Biochemist: We have an 88-residue minibinder against internal virion protein A.

Target: MIKAQIVPATAEHIEAIIPLVRQADIDEFLATNGWSPRRVLETGLRTSTFCCAGLINGEVVTVFGVAPASMIGGSGIPWLVGTDALEKYQRTFLRRCGKVVNAMLTVYPYLENYVDARNHTARIWLHWLGFTIDEPQPYGIKNLPFHRFHMERK

Starting design: MIDVYFSEAEKDGDGSFATLFFTIDGSSYMTVAFRRYRDGESEPFVYAMRTDGDDDDLSDDDLAELREIAQEILDEFEAEYAAAQAAQ

Predicted starting complex, target first:
Amino acid sequence: MIKAQIVPATAEHIEAIIPLVRQADIDEFLATNGWSPRRVLETGLRTSTFCCAGLINGEVVTVFGVAPASMIGGSGIPWLVGTDALEKYQRTFLRRCGKVVNAMLTVYPYLENYVDARNHTARIWLHWLGFTIDEPQPYGIKNLPFHRFHMERK
Amino acid sequence: MIDVYFSEAEKDGDGSFATLFFTIDGSSYMTVAFRRYRDGESEPFVYAMRTDGDDDDLSDDDLAELREIAQEILDEFEAEYAAAQAAQ
């Protein structure tokens, strides 16, 4: 039986996930602002409203959370860093991620972020989770195509 | 028998929120509770989800207890925040 868990994220989870981060996510970070996976993960842990680690049989497969978009409030920035292992168990975690999105919407009536057009798996996950995905537009320091995705509390 | 093993509260904009991880009879859950701090003691809005298995809805009694726990955490946090602001 696969034991899938969500737990509070820790620095130990970040150390464990860094060598396992999907190449598509690494490429996305580079295109966004040139950040390493470590910088993305450490910043996410520090700045997020909540930050969780997803485990399969005790091994970290994802770290995710939501950060505030502005000091005024009302909008949140959902984010997720994944591994190849997350793709293997994606149905298990996506079912639970839908409920995490509901938790994010409890705090933020509007969720918005950008996904690299090349990150096809992440775009599929966002669609499955119910996000509206806009047409691609130039974004980030490399001016590459990204899709704005968003959801609002109904 | 809600047993909270992680809680964290923080300011965001005009509100305060608390993230809790807890167990009921060996099953693990999380919730995020939110309240506008200028609304004072209004009940926090909570959503609970299971973190170690498939969905099981919480009973109304468990949800009520969870709201009380979240409210106490948010009240303590907001008091500490106000005291810290006054000391600056």

How does the binder sit?

Structural biologist: Every structure and outcome here is computed, not measured in an assay. The binder lays four strands against the target. Its F6 and F21 cover target P8, with F21 also reaching I6 and V7. Binder T19, M30 and V32 gather around target F50, while binder F17, V32 and F34 meet target V107. On strand 4, F45, Y47 and M49 follow the target helix from K99 to T106, and the loop beyond hydrogen-bonds to target I6 and R96.

Biochemist: The first step is D12→F with D52→I. Keep or toss?

Structural biologist: Toss; predicted binding worsens. On binder strand 1, D12 touches target P68 and hydrogen-bonds to Y108, a bond phenylalanine's side chain cannot make. Binder loop residue D52 only grazes the target. The variant has no reliable placement, and either substitution could be responsible.

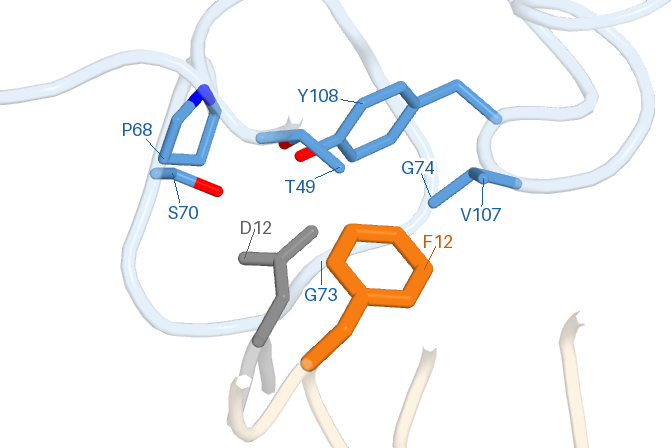
D12→F is overlaid on the earlier pose, with the old side chain gray, the new one orange, and target residues including P68 and Y108 blue. The close-ups each come from a single predicted structure, whose polar contacts are dashed; only those that persist from model to model count as bonds in the text.

Biochemist: Would F21→M make a stronger or weaker binder?

Structural biologist: Much weaker, by prediction. From binder strand 2, F21 rests on target I6, V7 and P8. Methionine is also hydrophobic, yet the complex becomes uncertain, suggesting that this patch needs a broad, rigid ring.

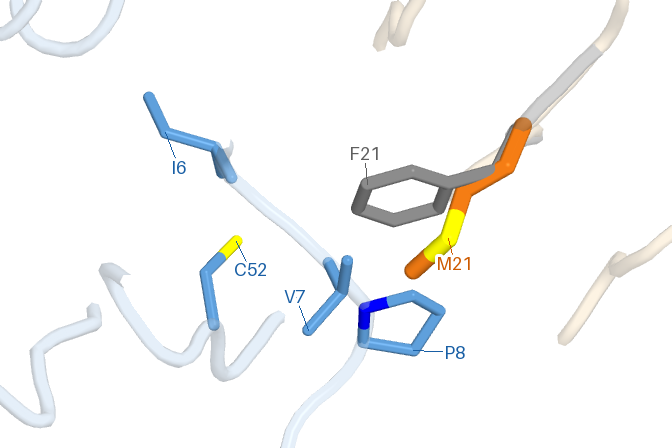
F21→M is overlaid on the earlier pose beside target I6, V7, P8 and C52.

Biochemist: Evaluate V46→L: better, worse or equivalent?

Structural biologist: A better predicted binder, and it becomes the working design. Neither side chain at this strand 4 position holds a steady contact with the target, so the contacts don't explain the gain.

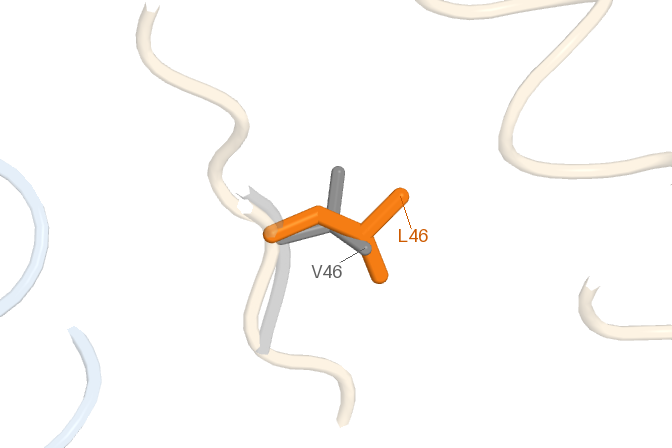
V46→L is shown with no target residue near enough to draw.

Biochemist: How do you rate D12→Y with Y47→L?

Structural biologist: Very harmful, most likely. Binder D12 hydrogen-bonds to target Y108, and binder Y47 lies against target N102 and A103. The variant cannot be placed with confidence. Losing either the small polar partner or the ring against the helix could matter.

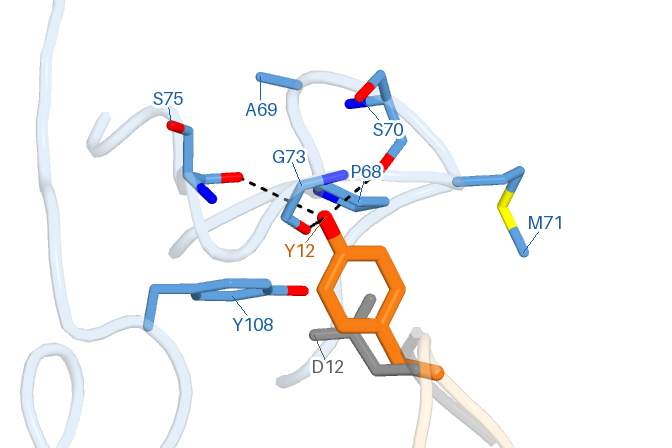
D12→Y appears with target residues including P68, M71 and Y108.

Biochemist: Does Y47→R make the binder stick better?

Structural biologist: No, predicted binding is far worse, with no dependable pose. Arginine puts a flexible, charged chain where a ring meets target N102 and A103. That probably fits poorly, and nearby target K99 may repel it.

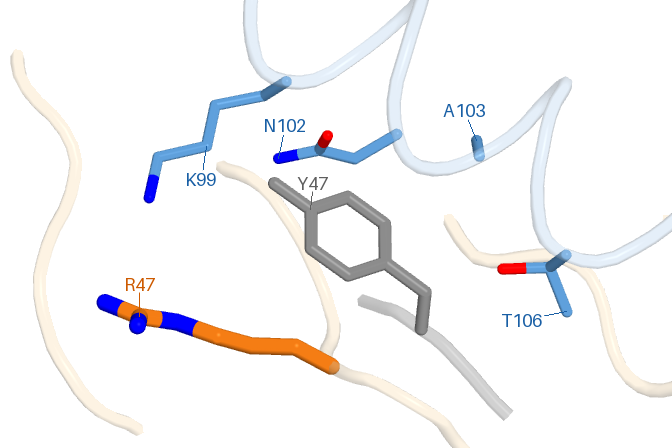
Y47→R appears beside target K99, N102, A103 and T106.

Biochemist: R36→Q with G53→P: keep or toss?

Structural biologist: Toss; computed binding falls sharply, and the placement is uncertain. Binder R36, on strand 3, has no stable target contact, whereas the backbone of binder G53 hydrogen-bonds to target R96. Proline restricts the backbone and might distort that loop, though its effect isn't isolated.

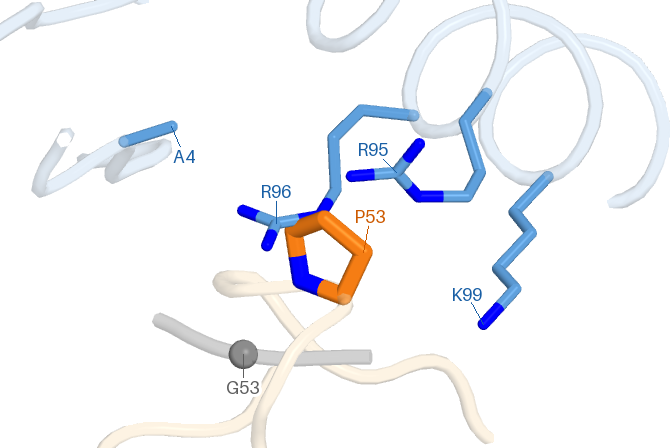
G53→P is superimposed on the earlier pose near target R95, R96 and K99.

Biochemist: With G13→S and F21→S, stronger or weaker?

Structural biologist: Far weaker in the prediction. Binder loop residue G13 only brushes target M71 and I72, while binder F21 covers target I6, V7 and P8. No trustworthy pose emerges, but a small, polar serine would plausibly leave that hydrophobic patch uncovered. G13→S may contribute too.

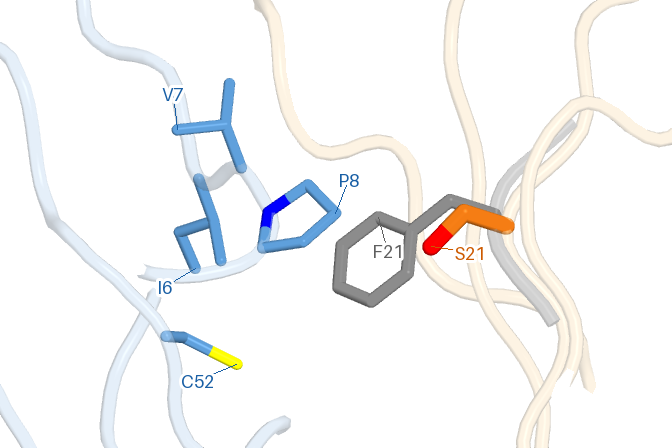
F21→S is laid onto the earlier pose beside target I6, V7 and P8.

Biochemist: Is F17→Y with G53→Y better, worse or equivalent?

Structural biologist: Far worse, as modelled, with no clear binding arrangement. F17, on binder strand 2, nestles against target T49 and V107, where an added hydroxyl may be hard to accommodate. A bulky ring at binder position 53 could also disturb the backbone bond to target R96.

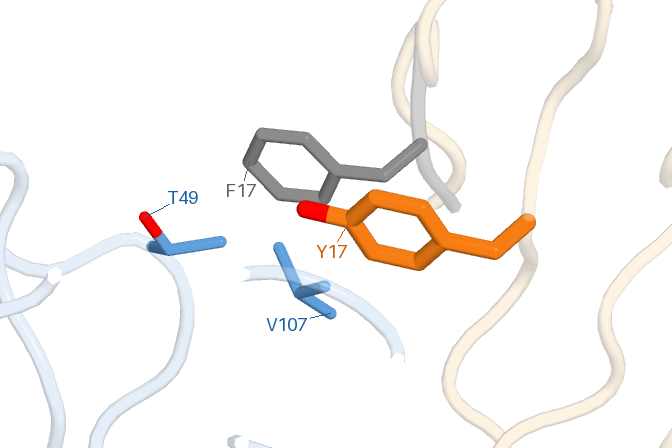
F17→Y appears with target T49 and V107.

Biochemist: Rate Y47→Q.

Structural biologist: Strongly harmful, most likely. Tyrosine's packing against target N102 and A103 gives way to a glancing touch on T106. Binder D55 gains contact with target K99, but binder G53 loses its bond to target R96, and binder D54 its salt bridges to target R95 and R96. The ring may therefore help seat the loop as well.

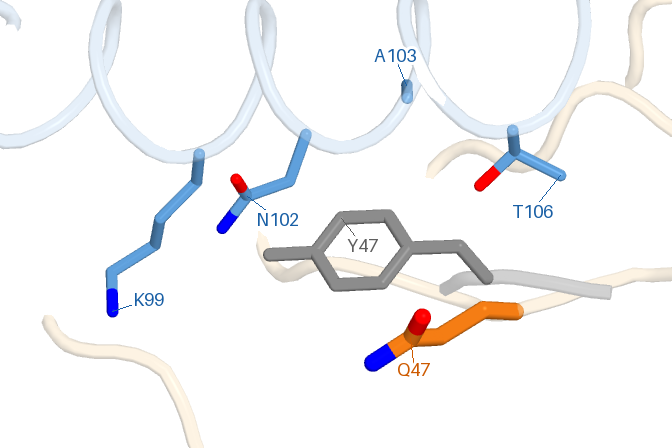
Y47→Q is shown with target K99, N102, A103 and T106.

Biochemist: Does F6→Y with F21→H improve binding?

Structural biologist: No, it is expected to be much worse. Both binder phenylalanines lie against target P8, and aromatic faces suit proline's ring. The replacements are aromatic but more polar, which may be the trouble, although the pose is too uncertain to tell.

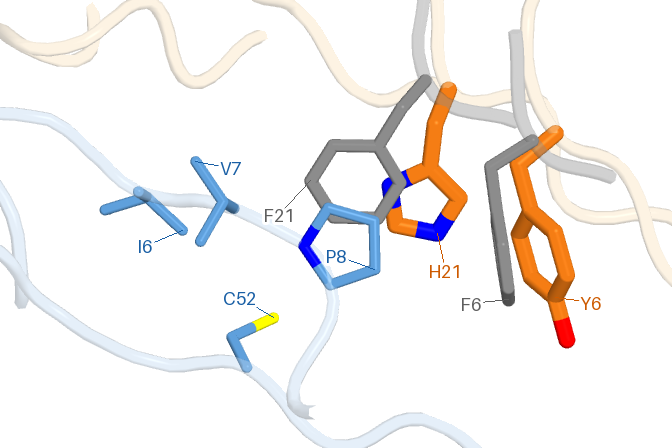
F6→Y and F21→H are overlaid on the earlier pose near target I6, V7 and P8.

Biochemist: Y47→D: keep or toss?

Structural biologist: Toss; predicted binding drops steeply, leaving no credible pose. Aspartate is short and charged, and presumably cannot cover target N102 and A103. Positive, neutral and negative replacements all fare badly, which points to the loss of tyrosine itself more than to charge.

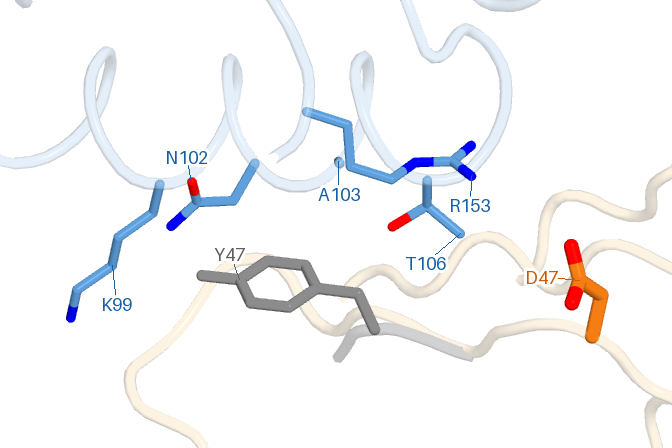
Y47→D is superimposed on the earlier pose near target K99, N102, A103 and T106.

Biochemist: Would E10→K with F34→V be stronger or weaker?

Structural biologist: Much stronger, by prediction, and both join V46→L in the working design. On binder strand 1, E10 only skims target S48 and T49, whereas lysine hydrogen-bonds to the S48 backbone. On strand 3, F34 by now just grazes target T106, while valine fits against T106 and V107. Binder V32 also gains target A103 and T106, and binder R36 bonds to the backbone of target V107. The smaller valine may let the sheet settle closer, but the credit cannot be divided.

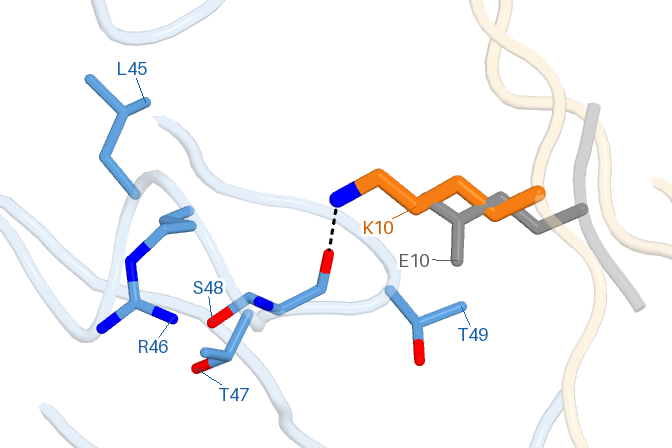
E10→K appears beside target L45 through T49.

Biochemist: Evaluate F21→L with M49→F.

Structural biologist: A far worse predicted binder. Leucine keeps target P8 but gives up I6 and V7, while binder F49 meets target K99 and V100 as methionine does. Binder Y47 gains contact with target K99 and a bond to N102, but binder T19 loses target F50, and binder V32 loses target A103 and T106. Shrinking one side chain while enlarging another may tilt the sheet.

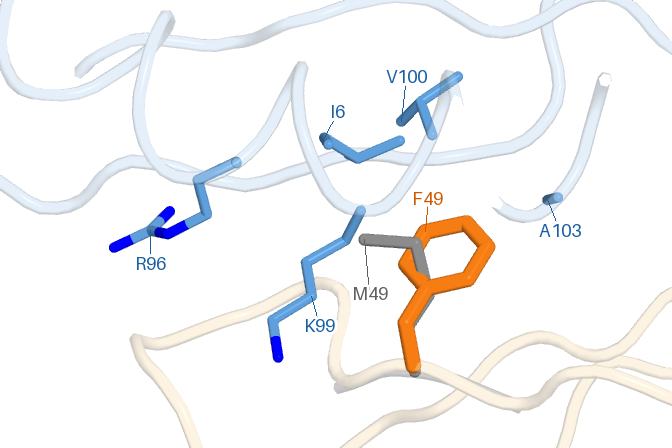
M49→F is shown among target residues including K99, V100 and A103.

Biochemist: How would you rate T51→R with D54→L?

Structural biologist: Very harmful, most likely. Binder T51 pairs backbone to backbone with target I6, rests against it and bonds to R96. Binder D54 touches target R95, forms a salt bridge with R96 and makes a backbone bond to K99. The variant's placement is unresolved, but making the loop more positive beside these basic residues is plausibly unfavorable.

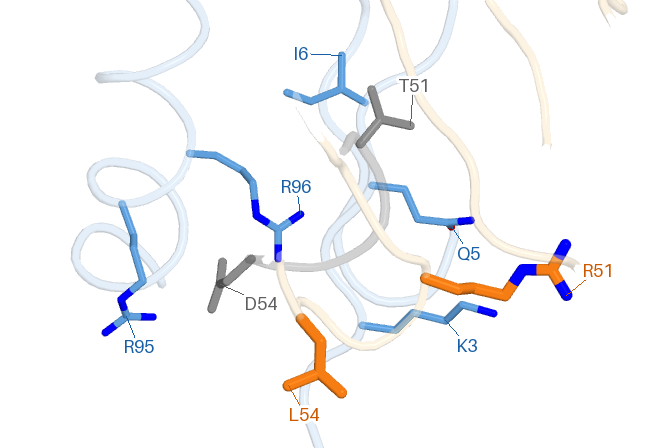
T51→R and D54→L are laid onto the earlier pose near target I6, R95 and R96.

Biochemist: Does P44→F with F45→D make it stick better?

Structural biologist: Yes, computed binding improves, and the working design takes both. On binder strand 4, position 44 has no lasting target contact either way, and aspartate at 45 touches target T106 just as phenylalanine does. Binder F17 gains target Y108, while binder V32 loses target T106. These shifts explain little; removing proline might favor a more regular strand.

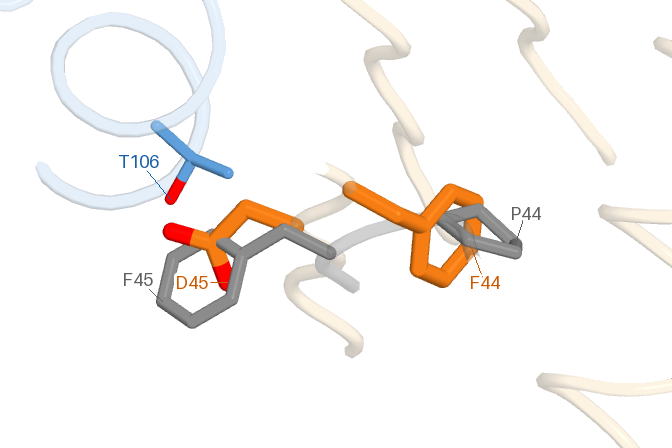
P44→F and F45→D appear with target T106.

Biochemist: D54→E: keep or toss?

Structural biologist: Either; predicted binding is about the same, so D54 stays. Its salt bridges to target R95 and R96 give way to a faint contact with K99, and binder T51 and G53 lose their backbone bonds to target R96. The contacts don't explain the tolerance, though retaining a negative charge nearby may suffice.

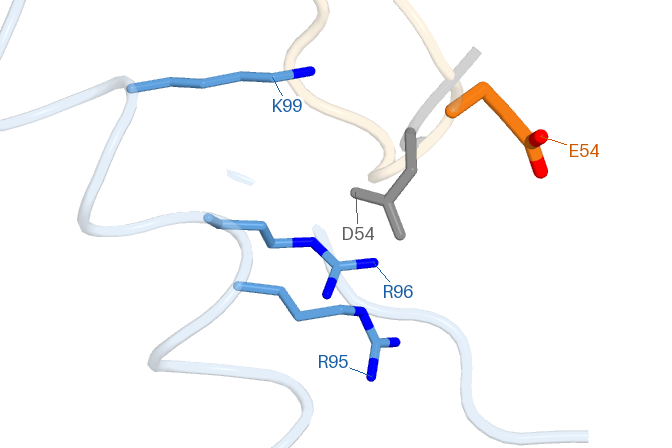
D54→E appears beside target R95, R96 and K99.

Biochemist: F17→N with F21→L: stronger or weaker?

Structural biologist: Far weaker, as modelled. Asparagine retains target T49 but loses V107 and Y108, and leucine again holds only target P8. Binder D12 trades packing on target P68 for Y108, binder F6 leaves target P8, and binder T51 stops resting against target I6. The smaller side chains seem to uncover two hydrophobic patches at once.

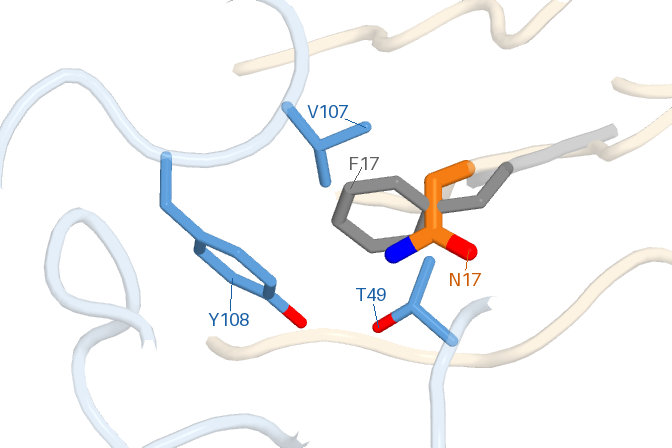
F17→N is shown with target T49, V107 and Y108.

Biochemist: Evaluate K10→R with G53→Q.

Structural biologist: Equivalent in the prediction, so the working design stands. Arginine hydrogen-bonds to the backbones of target L45, R46 and S48 and lies against S48 and T49, where lysine bonds only to S48. Binder Y5 also picks up target P8. Glutamine, however, merely brushes target R96, without glycine's backbone bond. Gains and losses may cancel, or neither may matter much.

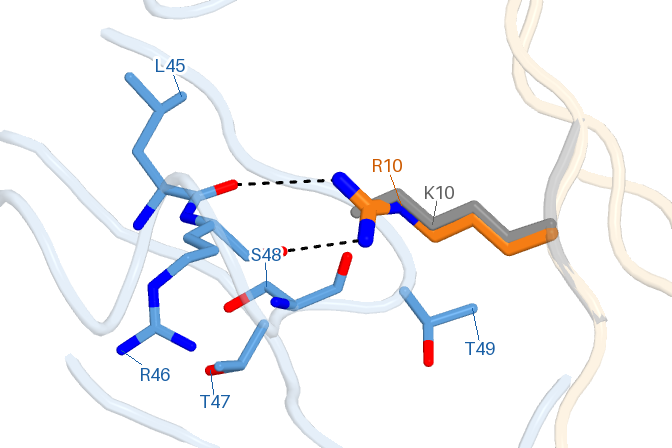
K10→R appears beside target L45 through T49.

Biochemist: Which design comes out best overall?

Structural biologist: The one carrying E10→K, F34→V, P44→F, F45→D and V46→L. It is predicted to bind far better than the start, with a confidently modelled interface.

Final design: MIDVYFSEAKKDGDGSFATLFFTIDGSSYMTVAVRRYRDGESEFDLYAMRTDGDDDDLSDDDLAELREIAQEILDEFEAEYAAAQAAQ

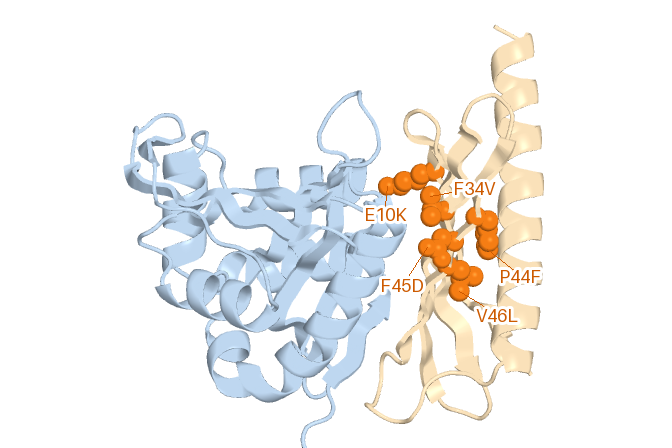
The whole final complex shows the target pale blue, the binder pale orange, and side chains that differ from the start as orange spheres.

Biochemist: So what does this target want from a binder?

Structural biologist: The predictions favor a hydrophobic sheet face with polar contacts around its rim. The clearest preferences, supported by single substitutions, are binder F21 over target I6, V7 and P8, and binder Y47 against target N102 and A103. Binder F17 beside target V107 also looks valuable, though it changes only in pairs. Binder T19, M30 and V32 cover target F50, but no step varies them.

At the rim, the favored design has a long, positive hydrogen-bond donor at binder position 10 for the backbone of target S48, together with a compact valine at binder position 34. It keeps binder D12 bonded to target Y108, binder T51 paired with target I6, and an acidic residue at binder position 54 near target R95 and R96. Binder L46 and the F44 and D45 pair also help predicted binding, for less evident reasons.

Above all, the predictions argue against smaller, more flexible or more polar replacements for binder F21 and Y47. More tentatively, since these changes come in pairs, they disfavor aromatics at binder position 12, proline or tyrosine at 53, and a more positive loop facing the target's arginines.